The starting design is an antibody Fv set against the XisI-like fdxN element excision controlling factor protein of Cyanophyceae.

Target: METLTYKQLIQDIIQNYADKHPQNQPIETQIVFDPQNHHYLLLYVGWEGEKQIYGCPIHVDIKDNKFWIQRDFTEEGIASQLLEAGVSKENIVLGFRSPFNRQFTDFAAS

Starting design: VH: QVQLQQSGAELVKPGASVKLSCKASGYIFTLFFMYWVKQRPGQGLEWIGEISTGKGYTNFNEKFKSKATLTVDKSSSTAYMQLSSLTSEDSAVYYCTRDNGRSYWGQGTLVTVSA VL: DIQMTQSPASLSVSVGETVTITCRASENIYNELAWYQQKQGKSPQLLVYAANLLNDGVPSRFSGSGSGTQYSLKINSLQSEDFGSYYCQHSLQLPYTFGGGTKLEIK

Predicted structure:
Amino acid sequence: METLTYKQLIQDIIQNYADKHPQNQPIETQIVFDPQNHHYLLLYVGWEGEKQIYGCPIHVDIKDNKFWIQRDFTEEGIASQLLEAGVSKENIVLGFRSPFNRQFTDFAAS
Amino acid sequence: QVQLQQSGAELVKPGASVKLSCKASGYIFTLFFMYWVKQRPGQGLEWIGEISTGKGYTNFNEKFKSKATLTVDKSSSTAYMQLSSLTSEDSAVYYCTRDNGRSYWGQGTLVTVSA
Amino acid sequence: DIQMTQSPASLSVSVGETVTITCRASENIYNELAWYQQKQGKSPQLLVYAANLLNDGVPSRFSGSGSGTQYSLKINSLQSEDFGSYYCQHSLQLPYTFGGGTKLEIK
């Protein structure tokens, strides 16, 4: 039940971000959802002339009924949106922080 | 909108201490670490150190470890940096920055150390 | 500590020219690199993050590129508002060191 709700929540958050932050052509916004294995990503992909553009502003996994925020370049933070939706701090891991530094956040270490 | 509002300019004497403030708004303060940057007039940028805003753990550039003390007040969403034993080498603009790979900067605080 | 070597230290160019600024890291930083613009008397402003992603509101004449230890910021068709100082910074591991800066001046 909660994991299913978590799937829907993170997919909605990422889709909403993509809708609000369109990229100029030729850069493509790619949403990659794997709800079976619980990987949720937003990517920017393309070429501007001879320069390759490749980046991942958002990457969230769901592991053991917790959100693992592996990458987060959003202004307000993905964790903020999860908290607003009622997700407890204990169910959020700042995966972009080292295992050592996670212990000094208000969120779960693992 | 994320905003970092820093305290006003300081004129201080050599050997004294000064405490600079950085008030955050537009986000949940404890979600992100805060770090500080020094810039002497006409010079480049130096990373001083960071503080975990949740638990107050600090990491420093070794150059500044004995010079700077970082603290936070979670109730006012404010980070502080105290600079001790001031010399003319400490005259600079100091910035606070919210770190998450995509930094947001305060407006800077000018510190002038003058006999 | 990871050292960031930025070049050139200064550059005198005219409006309309194309400028390239380079930054070399002492070890692989895996695209954990930002570019900042700083105008006289102002705080640094983020131009590029993650080596090649433009920050919101940054004109498309700016671009970042590179990988590994070699990174570049390119400004096409330089405008009068682009003069100032530019800095790279890595964010791979503490301390998050800056490049020495590039002062971009009107020729």

With each chain numbered sequentially, CDR-H1 and CDR-H2 cover the target's Phe100, Phe104 and Phe107. CDR-H3 hydrogen bonds to the target backbone between Asp72 and Glu75, while CDR-L2 lies against target Ile53, Gly55 and Phe73. Salt bridges join heavy-chain Asp99 to target Arg97 and light-chain Glu32 to target Arg71.

All structures and binding outcomes here are predictions from a modeled interface, not measurements. Each round mutates the parent sequence, the best design so far, and mutations carry forward only if the variant scores above it.

What do heavy-chain L31H and light-chain N31D do?

Prediction: Computed binding is about the same. His31 adds a hydrogen bond to target Ser80, but neighboring heavy-chain contacts are lost, perhaps canceling the gain. Light-chain position 31 makes no lasting contact either way.

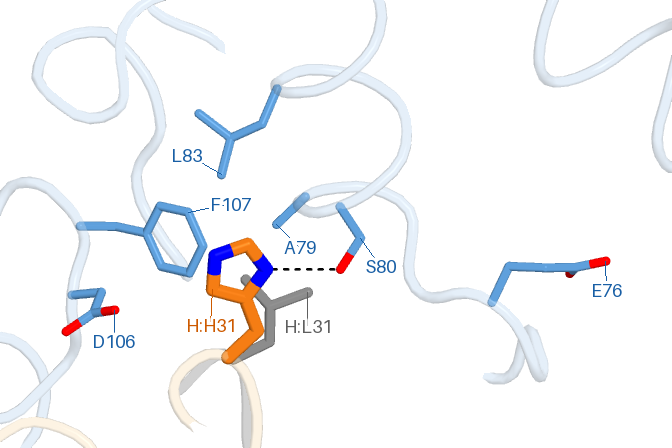
Heavy-chain L31H near target Ser80, Leu83 and Phe107, with the old side chain gray, the new orange and target residues blue. The close-ups each come from a single predicted structure, whose polar contacts are dashed; the description keeps to bonds found in a majority of the models.

How do heavy-chain S52N and G54L fare?

Prediction: Predicted binding is far weaker. Ser52 hydrogen bonds to the backbone of target Phe104, with Gly54 close by. The variant cannot be placed reliably, so crowding by the larger side chains is only a guess.

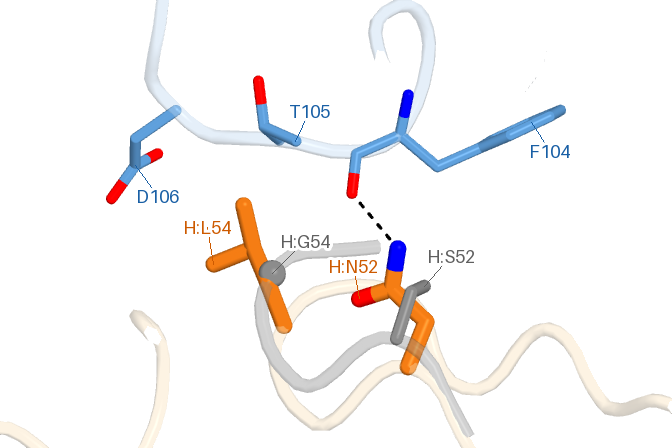
Heavy-chain G54L and S52N beside target Phe104, Thr105 and Asp106.

What follows from heavy-chain I28R, T30L and D99I with light-chain N52D?

Prediction: Predicted affinity decreases. Ile99 cannot form the salt bridge to target Arg97, Leu30 gives up the hydrogen bond to target Asp106, and the other two new residues only graze the surface. The lost polar pairings are plausible causes.

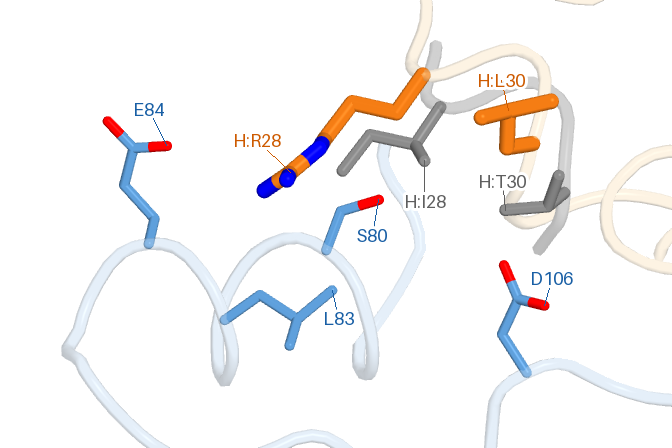
Heavy-chain I28R and T30L near target Ser80 and Asp106.

What about heavy-chain Y57H, G101Q and S103P with light-chain N52Q?

Prediction: The variant is predicted to bind more tightly, and all four mutations carry forward. Where glycine offers almost nothing, Gln101 hydrogen bonds to the backbone of target Asp72 and rests against Phe73 and Phe96. The longer light-chain Gln52 reaches the backbone of target Tyr54. His57 keeps tyrosine's partners and Pro103 has none, so the two glutamines are likely, though unproven, contributors.

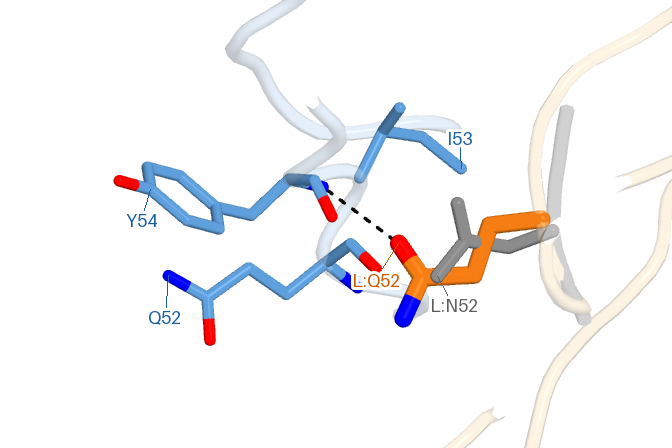
Light-chain N52Q beside target Ile53 and Tyr54.

How do heavy-chain S52N and R98K compare with this parent sequence?

Prediction: They score below it. Both new residues keep their predecessors' hydrogen bonds, but heavy-chain Gln101 loses its bond to target Asp72, suggesting a shift in CDR-H3. Since Asn52 can be accommodated here, Leu54 becomes the likelier cause of the second round's uncertain placement.

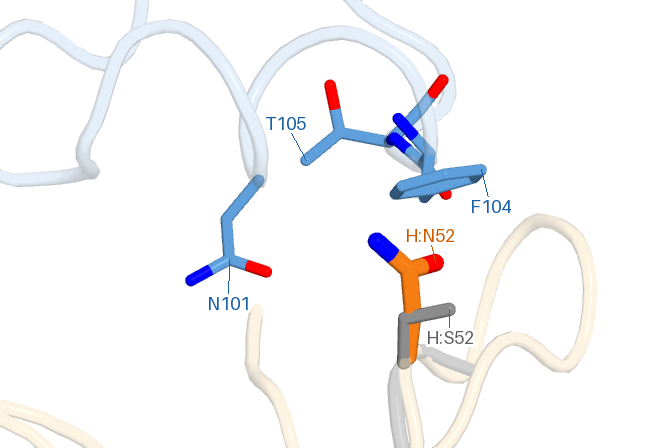
Heavy-chain S52N near target Asn101, Phe104 and Thr105.

What happens with heavy-chain L31N and R102I?

Prediction: Predicted affinity increases, and both mutations join the parent sequence. Asn31 trades some nonpolar contact for a hydrogen bond to target Ser80 while staying against Phe107. Ile102 loses arginine's backbone hydrogen bond but still touches target Phe73, whose ring may suit a nonpolar neighbor. Neither mutation is tested alone.

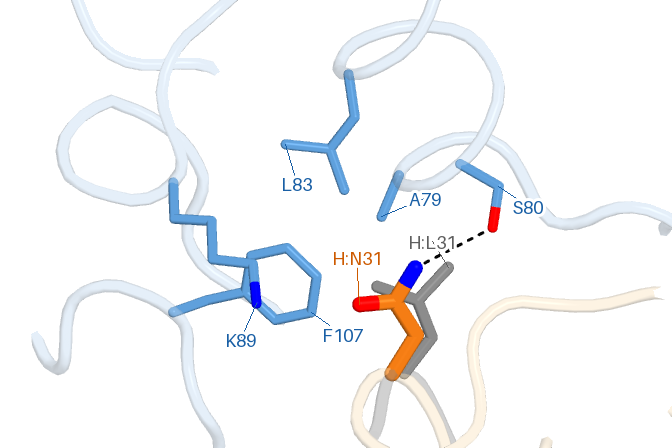
Heavy-chain L31N near target Ser80 and Phe107.

Where do heavy-chain S52A and light-chain N31D lead?

Prediction: Predicted affinity is essentially unchanged. Alanine meets target Phe104 as serine does, so the hydroxyl appears dispensable. Light-chain Asp31 again finds no steady partner.

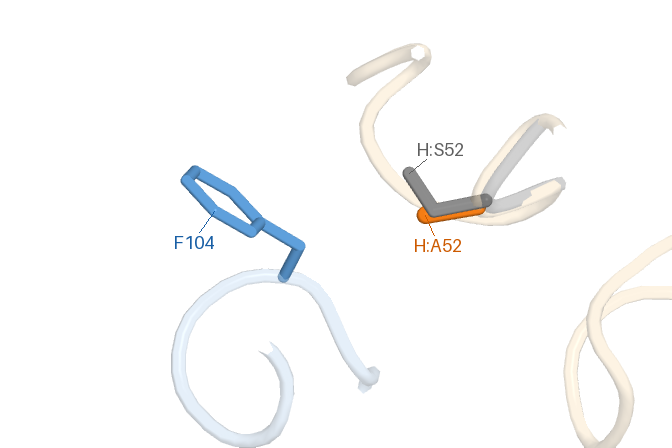
Heavy-chain S52A beside target Phe104.

What is the effect of heavy-chain S52T and R98D?

Prediction: The pair is computed to be unfavorable. Thr52 gains a hydrogen bond to the backbone of target Phe104, but Asp98 loses the one to Glu75, and CDR-H1 sheds its bonds to target Ser80 and Asp106. A carboxylate cannot replace arginine as a donor and may be repelled by this acidic target loop.

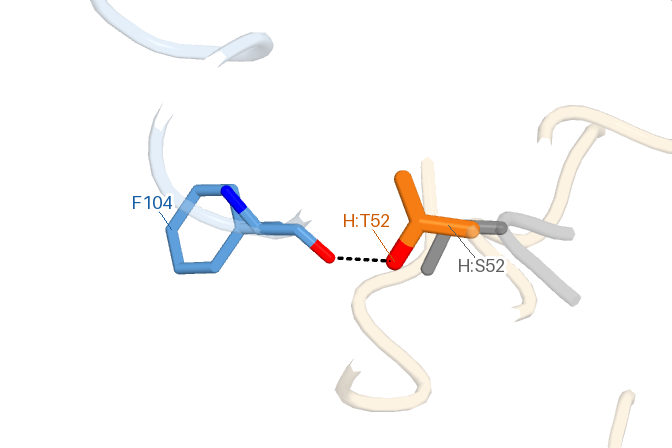
Heavy-chain S52T beside target Phe104.

What comes of heavy-chain T30M and light-chain Y49L?

Prediction: The variant scores about level with the parent sequence. Met30 drops the hydrogen bond to target Asp106, while Leu49 maintains contact with target Phe73. New packing elsewhere may compensate, or that bond may matter little.

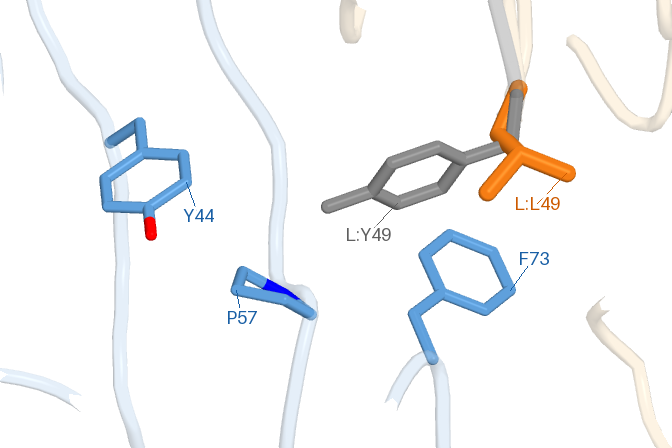
Light-chain Y49L near target Tyr44, Pro57 and Phe73.

How do heavy-chain H57Y, Q101E and I102E with light-chain Q52N fare?

Prediction: Predicted affinity decreases sharply. Glu101 keeps glutamine's contacts and even adds a salt bridge to target Arg71. However, Glu102 largely leaves target Phe73 and sits near acidic Glu75, and the shorter light-chain Asn52 loses its bond to target Tyr54. Lost contacts and excess negative charge probably outweigh the new bridge.

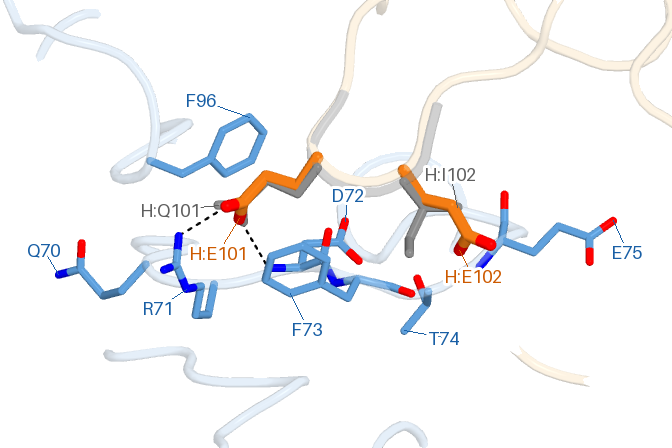
Heavy-chain Q101E and I102E near target Arg71, Asp72, Phe73 and Glu75.

What do heavy-chain Y104F and light-chain L53S do?

Prediction: The design is predicted to bind more weakly. Without its hydroxyl, the heavy-chain ring only brushes target Glu75. Small, polar Ser53 loses leucine's fit against target Tyr44 and Gly55, and the salt bridge to target Arg71 also disappears. Either mutation could be responsible.

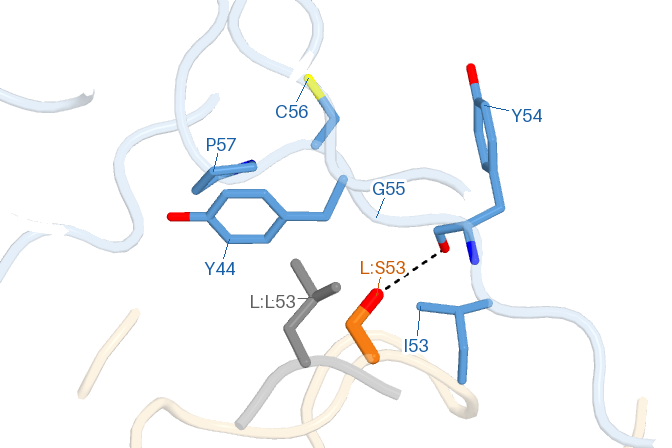
Light-chain L53S near target Tyr44 and Gly55.

What about heavy-chain S52A and R98L with light-chain A50V and D56E?

Prediction: This round scores far below the parent sequence. Leu98 cannot hydrogen bond to the backbone of target Glu75, and Glu56 leaves target His21 to sit near that same negative residue. These are likelier causes than Ala52, tolerated earlier, or Val50, which gains contact with target Phe73.

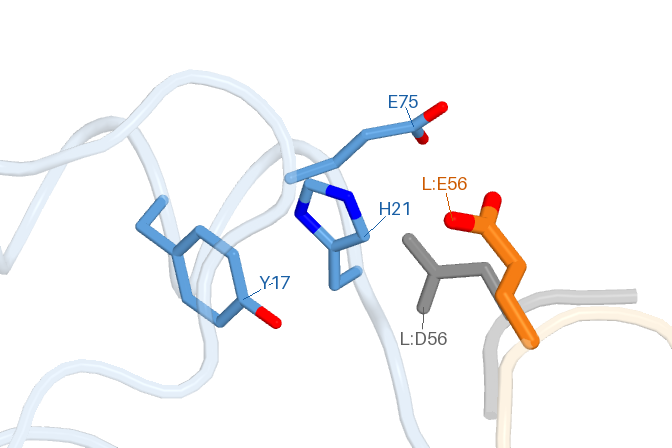
Light-chain D56E near target Tyr17, His21 and Glu75.

What happens with heavy-chain I28V and N31F?

Prediction: Modeled binding holds roughly steady. Phe31 exchanges the hydrogen bond to target Ser80 for broader contact spanning Leu83, Lys89, Asp106 and Phe107, apparently an even trade. Position 28 has little contact to lose.

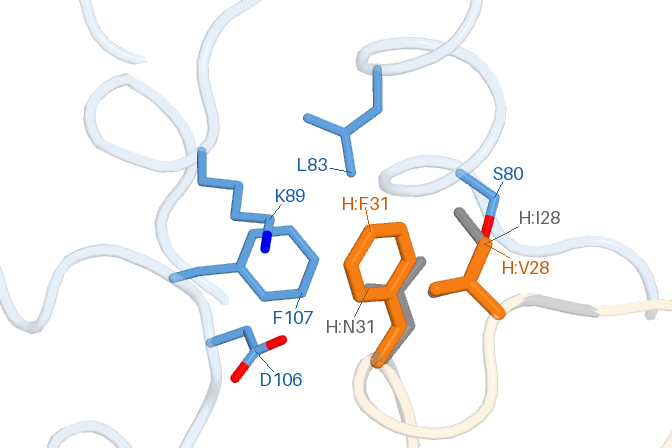
Heavy-chain N31F and I28V near target Ser80, Leu83 and Phe107.

What follows from heavy-chain S52G, N59S and R98H with light-chain D56V?

Prediction: The combination is computed to be strongly unfavorable. His98 loses the bond to target Glu75, Val56 touches target His21 without hydrogen bonding, and Gly52 nearly lets go of target Phe104. Ser59 forfeits only a marginal contact. Replacing Arg98 again accompanies a decline, though never in isolation.

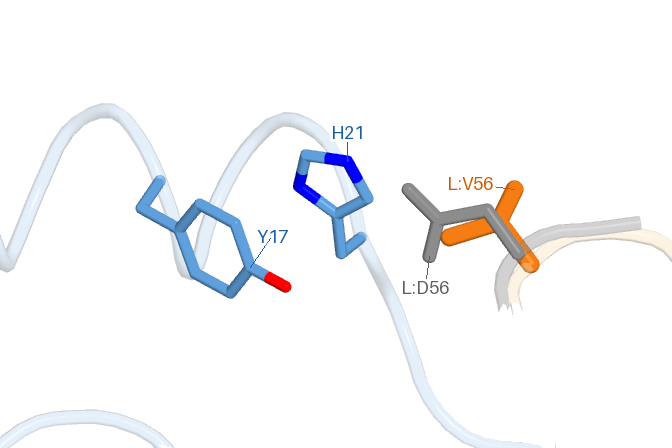
Light-chain D56V beside target Tyr17 and His21.

Where do heavy-chain F32L and H57Y lead?

Prediction: Predicted binding is weaker. Tyr57 keeps target Phe100 and Phe104 as partners, and Leu32 loses only glancing contacts. Heavy-chain Asp99 drops a backbone hydrogen bond to target Arg97, but other interactions appear, so the contacts give no clear explanation.

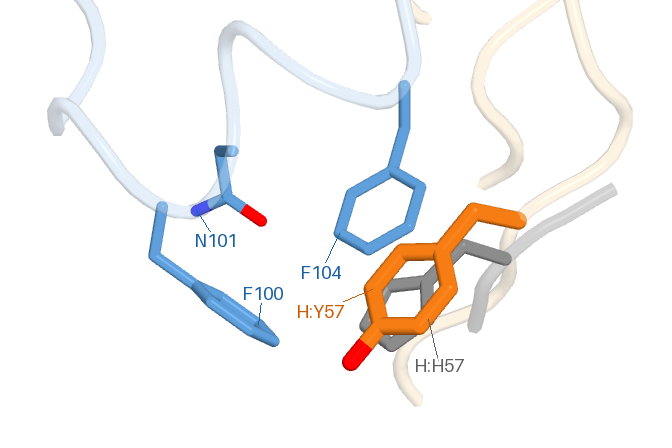
Heavy-chain H57Y near target Phe100, Asn101 and Phe104.

What is the effect of heavy-chain S52A and G54A?

Prediction: Predicted binding is stronger, and both mutations are kept. Ala54 sets a methyl group against target Thr105 and Ala52 stays on target Phe104, although hydrogen bonds to target Thr105 and Asp106 are lost. Because S52A appears in an earlier neutral round, G54A is the likelier contributor, perhaps filling a space too small for leucine.

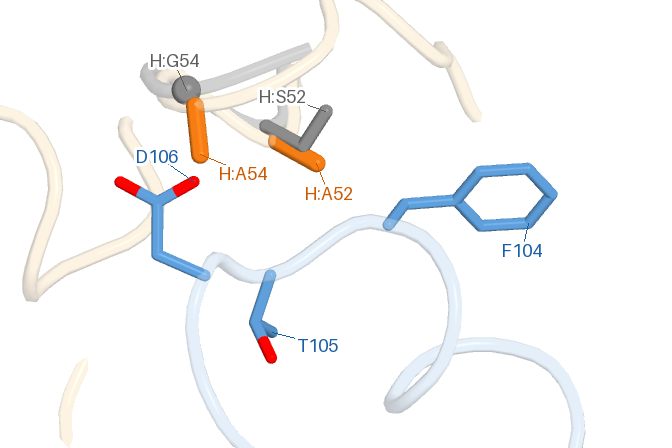
Heavy-chain G54A and S52A beside target Phe104, Thr105 and Asp106.

What comes of heavy-chain N31S and Y104G?

Prediction: The variant scores below the parent sequence. Ser31 preserves contact with target Phe107, but Gly104 has no side chain to lay against target Glu75. As with Y104F, losing that contact is a plausible cost.

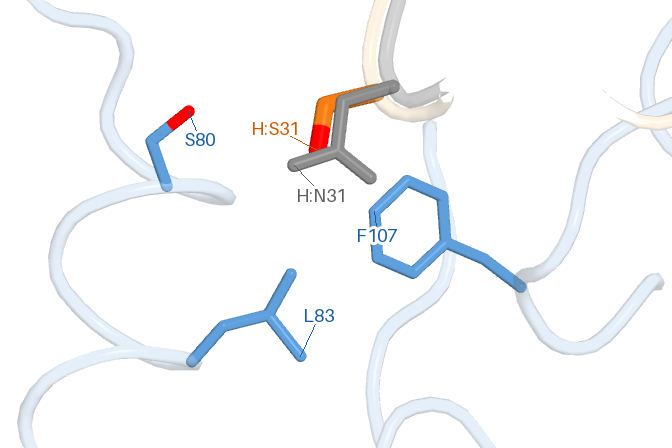
Heavy-chain N31S near target Ser80, Leu83 and Phe107.

The best design overall carries heavy-chain L31N, S52A, G54A, Y57H, G101Q, R102I and S103P with light-chain N52Q. It is predicted to bind far more tightly than the start, with a confidently modeled interface.

Final design: VH: QVQLQQSGAELVKPGASVKLSCKASGYIFTNFFMYWVKQRPGQGLEWIGEIATAKGHTNFNEKFKSKATLTVDKSSSTAYMQLSSLTSEDSAVYYCTRDNQIPYWGQGTLVTVSA VL: DIQMTQSPASLSVSVGETVTITCRASENIYNELAWYQQKQGKSPQLLVYAAQLLNDGVPSRFSGSGSGTQYSLKINSLQSEDFGSYYCQHSLQLPYTFGGGTKLEIK

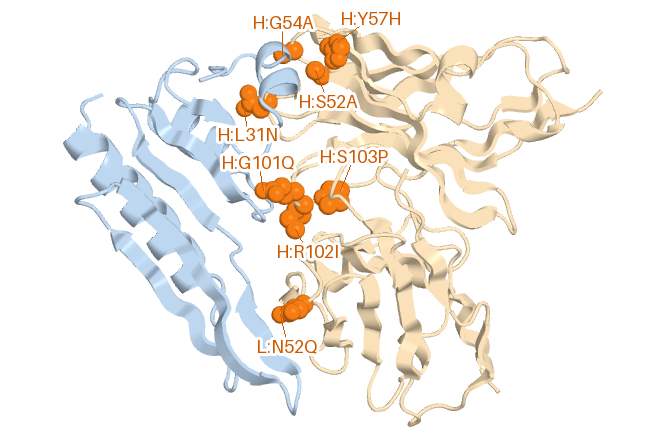
The final complex, with the target pale blue, the binder pale orange and side chains that differ from the start as orange spheres.

The predictions favor a binder that hydrogen bonds to the target's exposed backbone and covers its phenylalanines. Heavy-chain Arg98 and Gln101 and light-chain Gln52 provide long donors for target Glu75, Asp72 and Tyr54, respectively. Nonpolar heavy-chain Ile102 and light-chain Leu53 suit target Phe73 and Tyr44, while heavy-chain Tyr104 lies against target Glu75. Around target Phe104 and Thr105, the favored combination is alanine at heavy-chain positions 52 and 54 with histidine at 57. Heavy-chain Asp99 and light-chain Glu32 supply the salt bridges, and heavy-chain position 31 accepts varied side chains.

Although mutations made together leave individual effects uncertain, the predictions argue against replacing heavy-chain Arg98, Asp99 or Tyr104, putting bulk at heavy-chain position 54, shortening light-chain Gln52 or Leu53, breaking light-chain Asp56's bond to target His21, or adding negative charge near target Glu75.